Researcher: A lysine stands out on our target, 8-oxo-dGTP diphosphatase from Pseudomonadota, bringing a positive charge to a largely nonpolar stretch of helix. The binder is an 88-residue minibinder.

Target sequence: MTIHVVAGALVDDSRVLLAQRKPDAHLGGLWEFPGGKVEPGEDAGSALKRELSEEIGILVVNAEPLLAHTHHYPDKSVLLDVWTVTQWEGEPHGREGQRLAWVAAPEIPDWPLPAADAPVVAKLIASLEAKA

Starting binder: SEEEQRILERIFKRVKGEKYAPRLKALAELARKDEEFWEIFITVMRLLLEKGSSPRYRWFAKSFVEWFAEKFGLSKEEKRELLEVLLQ

Here is the predicted structure of the unmutated complex.
């Protein structure tokens, strides 16, 4: 069974927003890009907008695909579909009680993230360096 | 590119032991088959040069090895060898 998950890497002046997973969640305490499951009948862009509004209170204005890849766990597979978000309305805040942190992109590997995120982080760093 | 070439040359010089350089070269050639994958691979190599001694980078490198191994169907032994190369 493959679960489609979208996530948004919000970029502001070469800093990227990370959200800390709640302690009682799967992989609690790790940092991640905010996002969630795509619902039946929903496209990825719509899911991204909905999840980011629900989790951090923003309205996405501009987002582009960054990297999508499938990560295999013992009991399920996850299609992790990450988008770069460069324009939004509102101030990001943890609407579900999660902590948020703005992290310089090259420093992200120093933060505790899930295993599935490493190639996304590498791609994000490469993308931001190409634009500089 | 010239920057990518310099990164690879510095990584090859950093790799200890004669057995690891051919293995890293083979991995680099495999990565060249896909532009997006190459971009990710070369970025990880650069991060190794910059952050290789950081305790948290070791976790990051392990995560990358899992992704790389899945893409190319590496065995458990090949995964272990790749990780040894990255974390010397």
């Amino acid at each position: 069974m493959t679960i489609h998950v979208v996530a948004g890497a919000l970029v502001d002046d070469s800093r990227v927003l990370l959200a800390q997973r709640k302690p009682d969640a799967h992989l609690g305490g790790l940092w991640e890009f905010p996002g969630g499951k795509v619902e039946p009948g929903e496209d990825a862009g719509s899911a991204l907008k909905r999840e980011l509004s629900e989790e951090i209170g923003i309205l996405v204005v501009n987002a582009e695909p960054l990297l999508a890849h499938t990560h295999h766990y013992p009991d399920k597979s996850v299609l992790l579909d990450v988008w770069t978000v460069t324009q939004w309305e509102g101030e990001p805040h943890g609407r579900e009680g999660q902590r948020l942190a703005w992290v310089a992109a090259p420093e992200i590997p120093d933060w505790p993230l899930p295993a599935a995120d490493a190639p996304v982080v590498a791609k994000l760093i490469a993308s931001l360096e190409a634009k500089a | 590119s010239e920057e990518e070439q310099r990164i690879l040359e510095r990584i090859f010089k950093r790799v200890k032991g004669e057995k690891y350089a051919p293995r890293l070269k083979a991995l680099a050639e495999l990565a060249r088959k896909d532009e997006e994958f190459w971009e990710i691979f070369i970025t990880v190599m650069r991060l190794l040069l910059e952050k290789g001694s950081s305790p948290r980078y070791r976790w990051f490198a392990k995560s990358f090895v899992e992704w790389f191994a899945e893409k190319f169907g590496l065995s458990k032994e090949e995964k272990r060898e790749l990780l040894e190369v990255l974390l010397q």

How do they meet?

Modeller: All structures and outcomes here are computed predictions, with no experimental check. That lysine, Lys123, pairs with Glu36 and Glu39 on the binder's third helix, whose Ile40 and Thr43 cover the target's Leu67, Ala122 and Ile125. The binder's fourth helix runs from target Asp110 to His72, setting Phe60 against Pro109, Ala118 and Val121. Each variant is compared with the baseline, the best design so far.

Researcher: How does p.Ser54Ile/p.Arg56Lys/p.Phe60Met look for binding?

Modeller: Poor; predicted binding deteriorates, so the baseline stays. Ile54 cannot make serine's hydrogen bond to target Asp110, although Lys56 forms a salt bridge there in place of arginine's backbone bond. Met60 keeps target Pro109 but loses Ala118 and Val121. Thinner nonpolar coverage may be the cost, but no single substitution can be blamed.

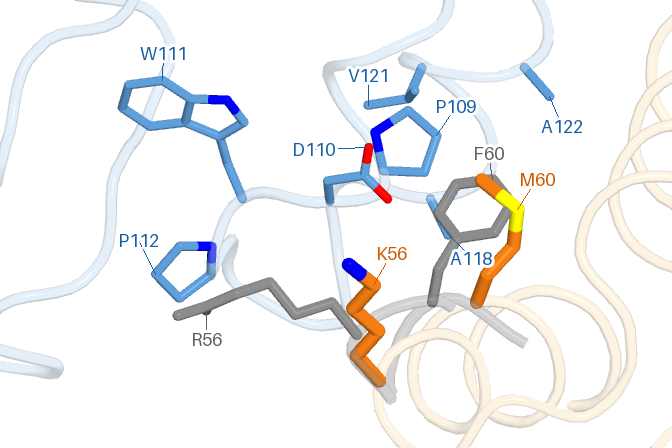
Close-up of p.Phe60Met and p.Arg56Lys near target Pro109, Asp110, Ala118 and Val121, with old side chains gray, new ones orange and target residues blue. In every panel, a dashed line is a polar contact in that particular model; the discussion ignores those that don't recur across predictions.

Researcher: p.Ala21Val: keep or toss, binding-wise?

Modeller: Either. Modelled binding is about the same, and Ala21 stays. Neither side chain engages the target from the binder's second helix, which probably explains the indifference.

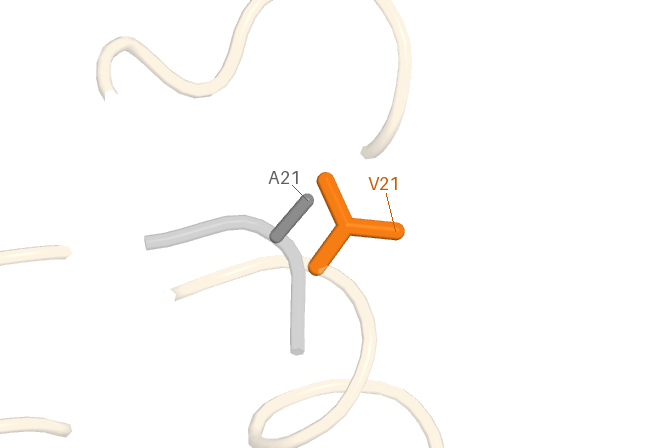
Close-up of p.Ala21Val, with no target residue near enough to draw.

Researcher: If p.Phe37Asp went into the binder, would the complex be more or less stable?

Modeller: More stable, in the prediction, and it becomes the baseline. Neither residue has a lasting hold on the target. Elsewhere, binder Ile40 gains target Pro119 and Ser63 bonds to the backbone of Ala118, while Glu39 loses its salt bridge. Replacing the bulky ring may let the helices settle differently, an indirect effect.

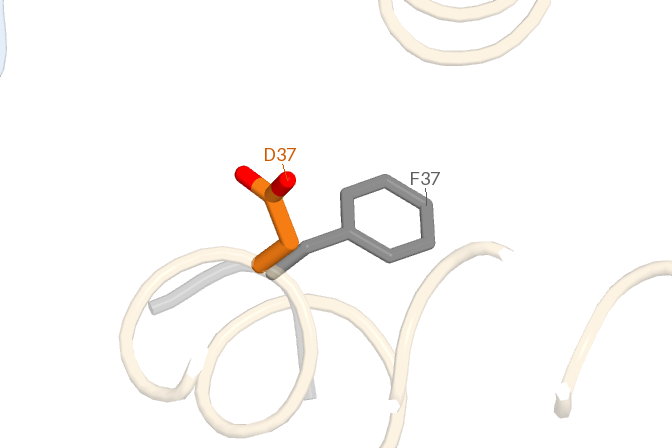
Close-up of p.Phe37Asp, with no target residue within drawing range.

Researcher: How would you describe the impact of p.Glu70Gln on binding?

Modeller: Negligible, according to the model, so it is not adopted. Glutamate at the end of the binder's fourth helix hydrogen-bonds to target His72, and glutamine bonds to that residue's backbone. The negative charge appears dispensable.

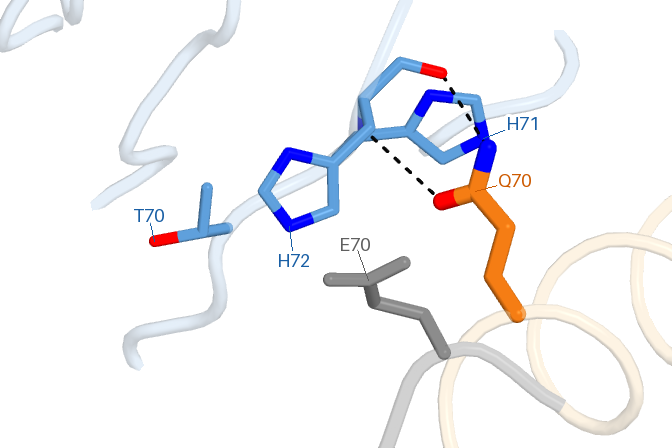
Close-up of p.Glu70Gln beside target Thr70, His71 and His72.

Researcher: Evaluate the effect of p.Arg56Asn/p.Phe60Leu/p.Glu70Pro on affinity.

Modeller: Predicted affinity decreases sharply, and the baseline stands. Asn56 still reaches target Asp110, but Leu60 retains only Ala118 from phenylalanine's patch, and Pro70 gives up the bond to His72. Proline also lacks the backbone hydrogen a helix uses. Either the smaller nonpolar side chain or the proline could be responsible.

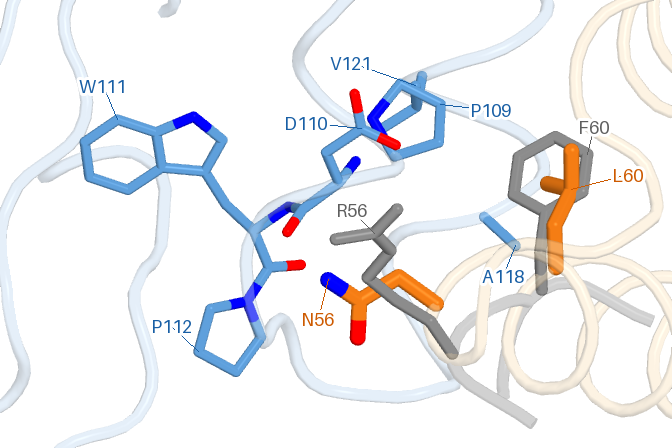
Close-up of p.Arg56Asn and p.Phe60Leu near target Pro109, Asp110, Ala118 and Val121.

Researcher: Is p.Glu36Phe/p.Glu39Trp/p.Trp59Ile neutral as far as binding goes?

Modeller: No, it is predicted to be highly detrimental, and is dropped. The model cannot place this binder reliably. Both acids beside target Lys123 become aromatic, and the tryptophan lying against Pro109 and Leu113 goes too. Leaving the lysine without an acidic partner is a plausible cause, though untested alone.

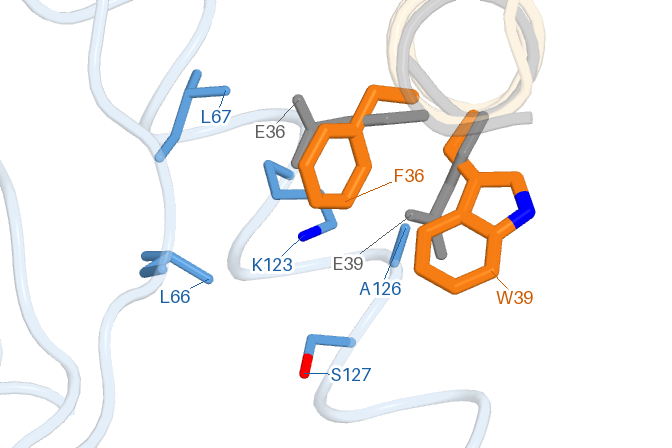
Close-up of p.Glu36Phe and p.Glu39Trp around target Leu67, Lys123 and Ala126.

Researcher: How does p.Trp59His/p.Ser63Asn look for binding?

Modeller: Promising: modelled binding improves, and both substitutions enter the baseline. His59 lets go of target Pro109 and Leu113. Asn63 rests against Ala115 without serine's backbone hydrogen bonds, while binder Ile40 picks up Ala122. These mostly lost contacts do not explain the gain, but the large ring at position 59 is evidently not required.

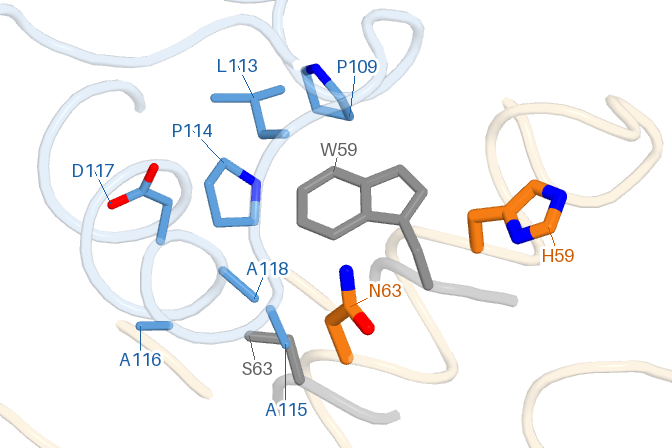
Close-up of p.Ser63Asn and p.Trp59His beside target Pro109, Leu113, Ala115 and Ala118.

Researcher: Keep or toss p.Val44Ala?

Modeller: Toss; predicted binding worsens. Both side chains only graze target Ala122. However, binder Ile40 loses Ala122 and Thr43 trades Ile125 for Ala126, so valine may support the third helix in a favorable position.

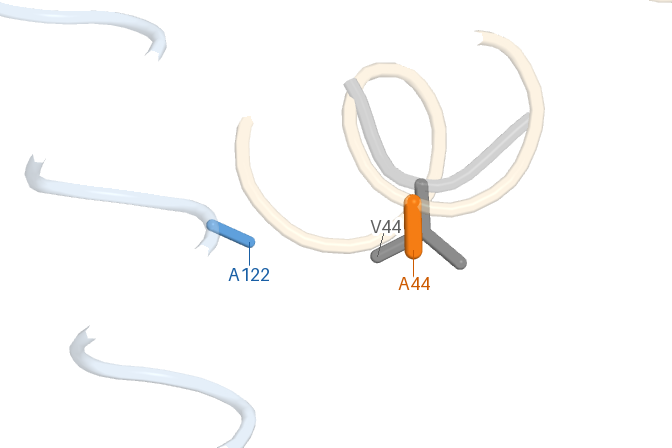
Close-up of p.Val44Ala opposite target Ala122.

Researcher: Would p.Tyr20Asn/p.Arg56Lys/p.Trp67Tyr make the complex more or less stable?

Modeller: About equally stable, as computed, so the baseline is unchanged. Binder position 20 lies away from the interface, Lys56 meets target Asp110 as arginine does, and Tyr67 keeps Pro119 while adding His69. The two replacements at the interface preserve charge and aromatic character, which may be why they are tolerated here.

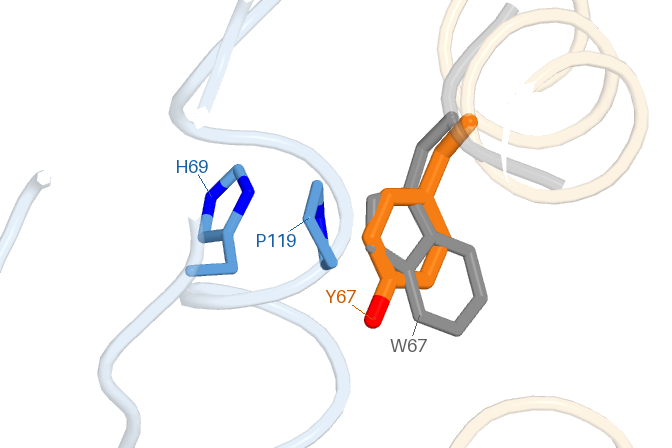
Close-up of p.Trp67Tyr with target His69 and Pro119.

Researcher: What impact does p.Glu36Asp/p.Leu47Asp/p.Glu70Gln have on binding?

Modeller: Positive, by prediction, and all three are carried forward. The shorter Asp36 preserves contact with target Leu67 and the salt bridge to Lys123. Position 47 skims Ile125 before and after, and Gln70 bonds to the backbone of His72. Since glutamine alone was neutral earlier, the aspartates are likelier contributors, though the contacts show no clear reason.

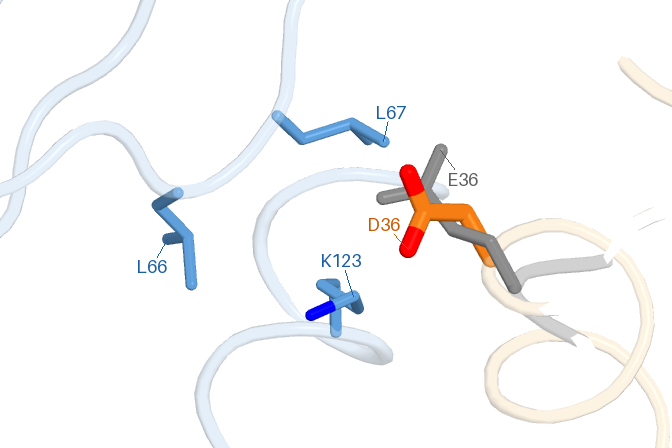
Close-up of p.Glu36Asp next to target Leu66, Leu67 and Lys123.

Researcher: Evaluate p.Asp36Glu/p.Tyr57Phe/p.Arg80Gln for affinity.

Modeller: Expected affinity falls steeply, so the baseline holds. Glu36 has the same partners as aspartate, but neighboring Ile40 loses target Lys123. Phe57 leaves Pro109, where tyrosine sat, and only brushes Asp110. Binder position 80 is off the interface. The longer acid and the missing hydroxyl are both suspects.

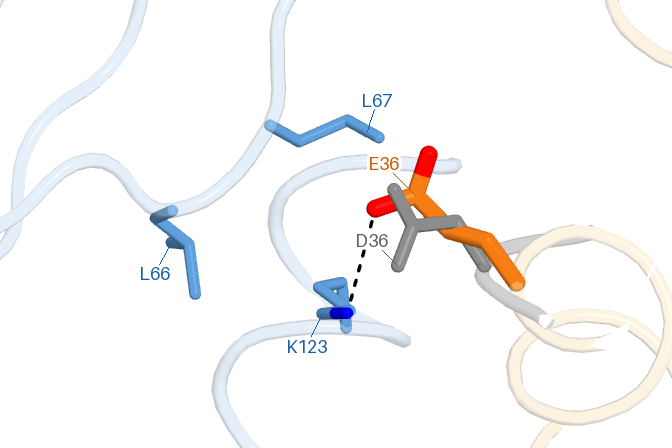
Close-up of p.Asp36Glu facing target Leu67 and Lys123.

Researcher: Is p.Asp36Glu/p.Arg56Lys/p.Trp67Tyr a neutral change?

Modeller: No, predicted binding suffers greatly, and it is rejected. The contacts hardly reveal why: target Leu67, Lys123, Asp110 and Pro119 remain engaged, and Tyr67 adds His69. Lys56 and Tyr67 were tolerated on an earlier baseline, while Glu36 recurs in both steep declines. I infer that aspartate's shorter reach suits this baseline, although no variant isolates it.

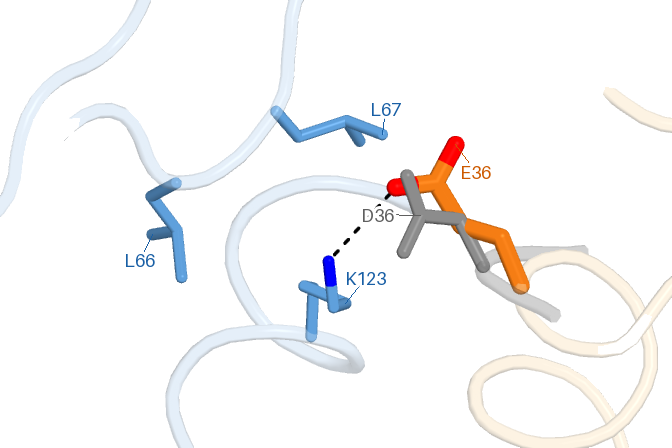
Close-up of p.Asp36Glu alongside target Leu66, Leu67 and Lys123.

Researcher: How does p.Asn63Val look?

Modeller: Very poor; modelled binding deteriorates greatly, and Asn63 stays. Asparagine lies against target Ala115, whereas valine leaves no trustworthy arrangement of the complex. Serine and asparagine are both polar, so a branched, nonpolar side chain may fit badly beside the target backbone here.

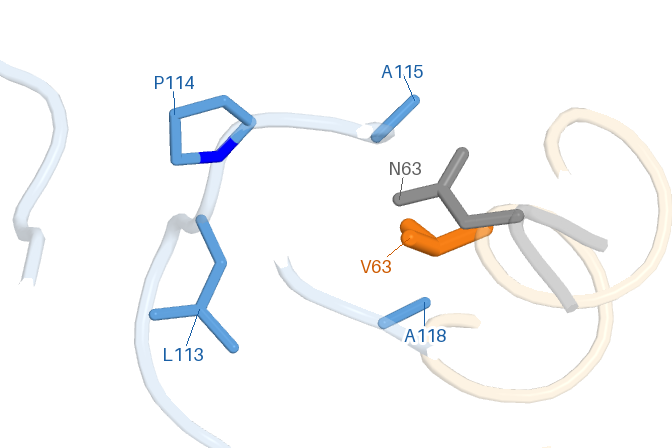
Close-up of p.Asn63Val near target Leu113, Pro114, Ala115 and Ala118.

Researcher: For binding, keep or toss p.Lys51Ala/p.Phe60Leu?

Modeller: Toss; the prediction is much worse, with no dependable docking. In the baseline, Lys51 hydrogen-bonds to the backbone of target Pro106, which alanine's side chain cannot do. Leucine also offers less surface than phenylalanine to Pro109, Ala118 and Val121. Either loss could matter.

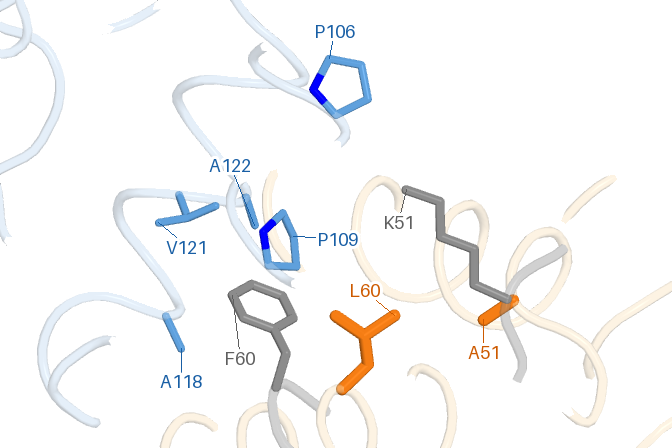
Close-up of p.Phe60Leu and p.Lys51Ala, overlaid on the earlier design's pose, near target Pro106, Pro109, Ala118 and Val121.

Researcher: With p.Asp47Ile/p.Trp67Tyr, is the complex more or less stable?

Modeller: Less stable in the model, so neither is kept. Ile47 makes only glancing contact with target Pro109 and Ile125, and Tyr67 again adds His69. New polar bonds form to Asp110, but binder Ile40 loses Leu67 and Tyr57 loses Pro109. The added contacts apparently fail to offset that rearrangement.

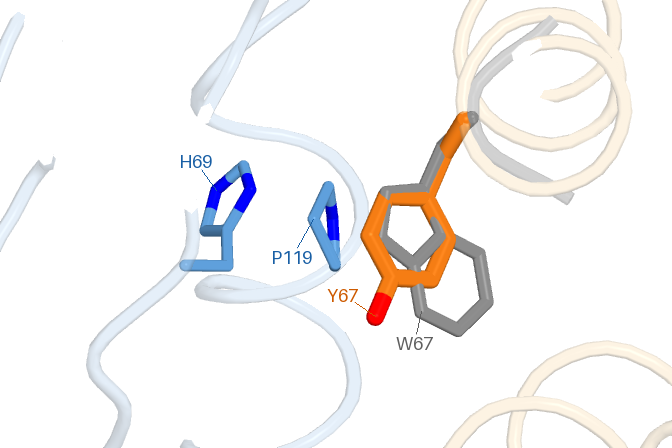
Close-up of p.Trp67Tyr beside target His69 and Pro119.

Researcher: Describe the impact of p.Glu39Arg/p.Lys51Ser on binding.

Modeller: Strongly negative, the model suggests, and the baseline remains. No convincing complex emerges. Arginine puts a positive charge where Glu39 paired with target Lys123, and serine is probably too short to reach Pro106. Repulsion and a lost hydrogen bond could both contribute.

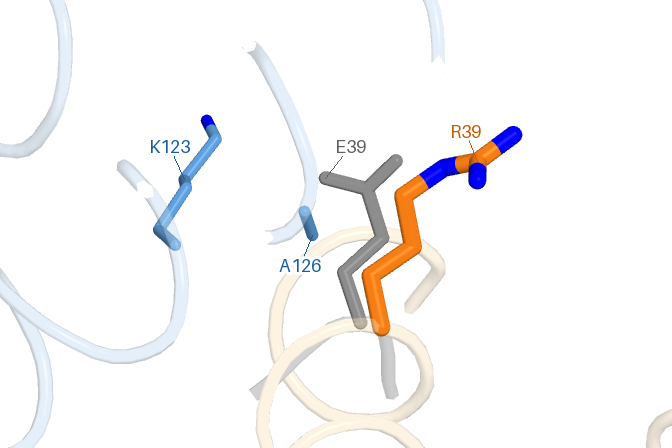
Close-up of p.Glu39Arg by target Lys123 and Ala126.

Researcher: Evaluate the effect of p.Val44Phe/p.Gln70Thr on affinity.

Modeller: Predicted affinity decreases, and both are discarded. Phe44 loses valine's light touch on target Ala122, and Thr70 no longer holds His72. Binder Phe60 and Phe64 reach Ala122, while Asp36 parts from Leu67 and Lys123. The binder seems to shift, perhaps to accommodate the larger ring.

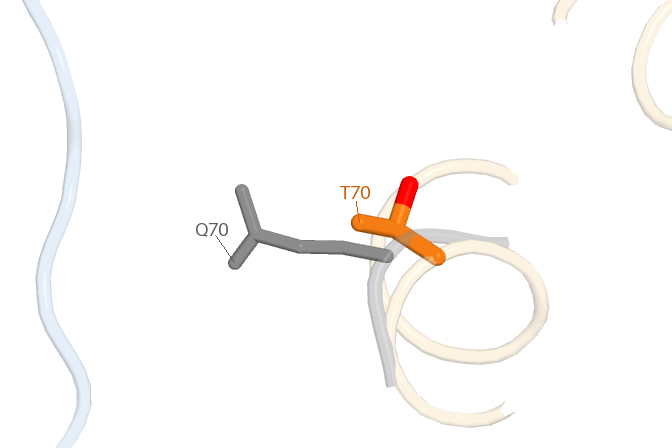
Close-up of p.Gln70Thr, with the old binder overlaid on the new pose and no target residue near enough to draw.

Researcher: Is p.Lys51Met/p.Arg56Thr neutral for binding?

Modeller: No, it is computed to be very harmful, and the baseline is retained. The binder's placement becomes uncertain. Methionine approaches lysine's length but lacks the amine that bonds to target Pro106, and threonine replaces the long arginine lying against Asp110. All three replacements of Lys51 unsettle the complex, though each comes with another substitution.

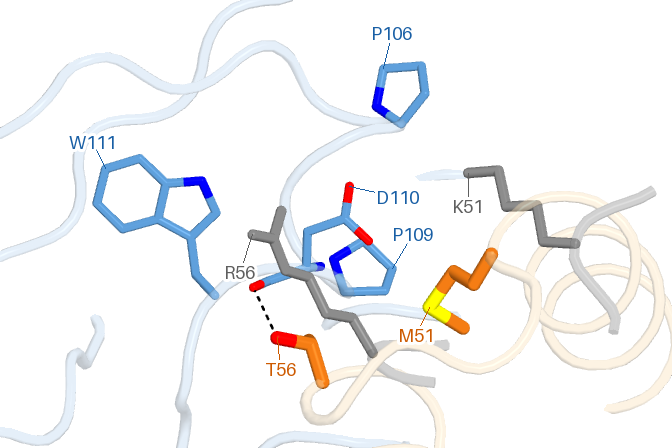
Close-up of p.Arg56Thr and p.Lys51Met near target Pro106, Pro109 and Asp110.

Researcher: Which design comes out best overall?

Modeller: The one carrying p.Glu36Asp/p.Phe37Asp/p.Leu47Asp/p.Trp59His/p.Ser63Asn/p.Glu70Gln. It is predicted to bind far better than the start, with a confidently modelled interface.

Its sequence: SEEEQRILERIFKRVKGEKYAPRLKALAELARKDEDDWEIFITVMRDLLEKGSSPRYRHFAKNFVEWFAQKFGLSKEEKRELLEVLLQ

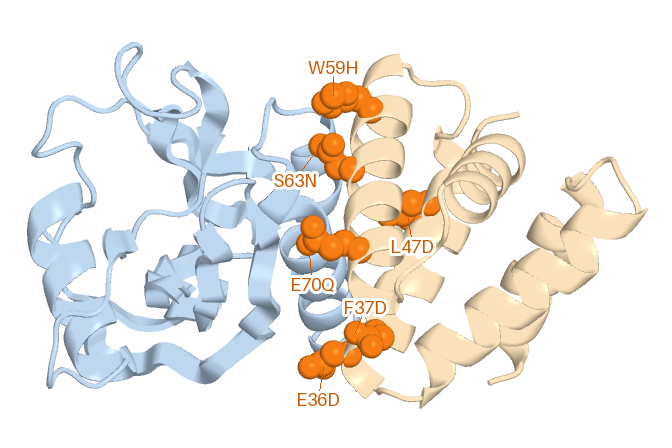
The whole final complex, with the target pale blue, the binder pale orange and side chains that differ from the start as orange spheres.

Researcher: So what does this target want from a binder?

Modeller: The predictions favor a nonpolar center with polar edges. Binder Ile40 and Thr43 cover target Leu67, Pro119, Ala122 and Ile125, while aromatic Phe60, Tyr57 and Trp67 cover Pro109, Ala118, Val121 and Pro119. Target Lys123 is best met by acids at binder positions 36 and 39, probably the shorter aspartate at 36.

At the edges, the favored binder has Lys51 bonding to the backbone of Pro106, Arg56 against Asp110, Arg46 pairing with Glu129, and a long polar residue at 70 for His72. The predictions also favor asparagine at 63, valine at 44 and aspartate at 37, although that last residue acts away from the target.

The clearest things to avoid are valine at 63 and alanine at 44, each unfavorable alone. On evidence from combined substitutions, the predictions also disfavor replacing Lys51, shrinking Phe60, and putting aromatic or positive side chains opposite target Lys123.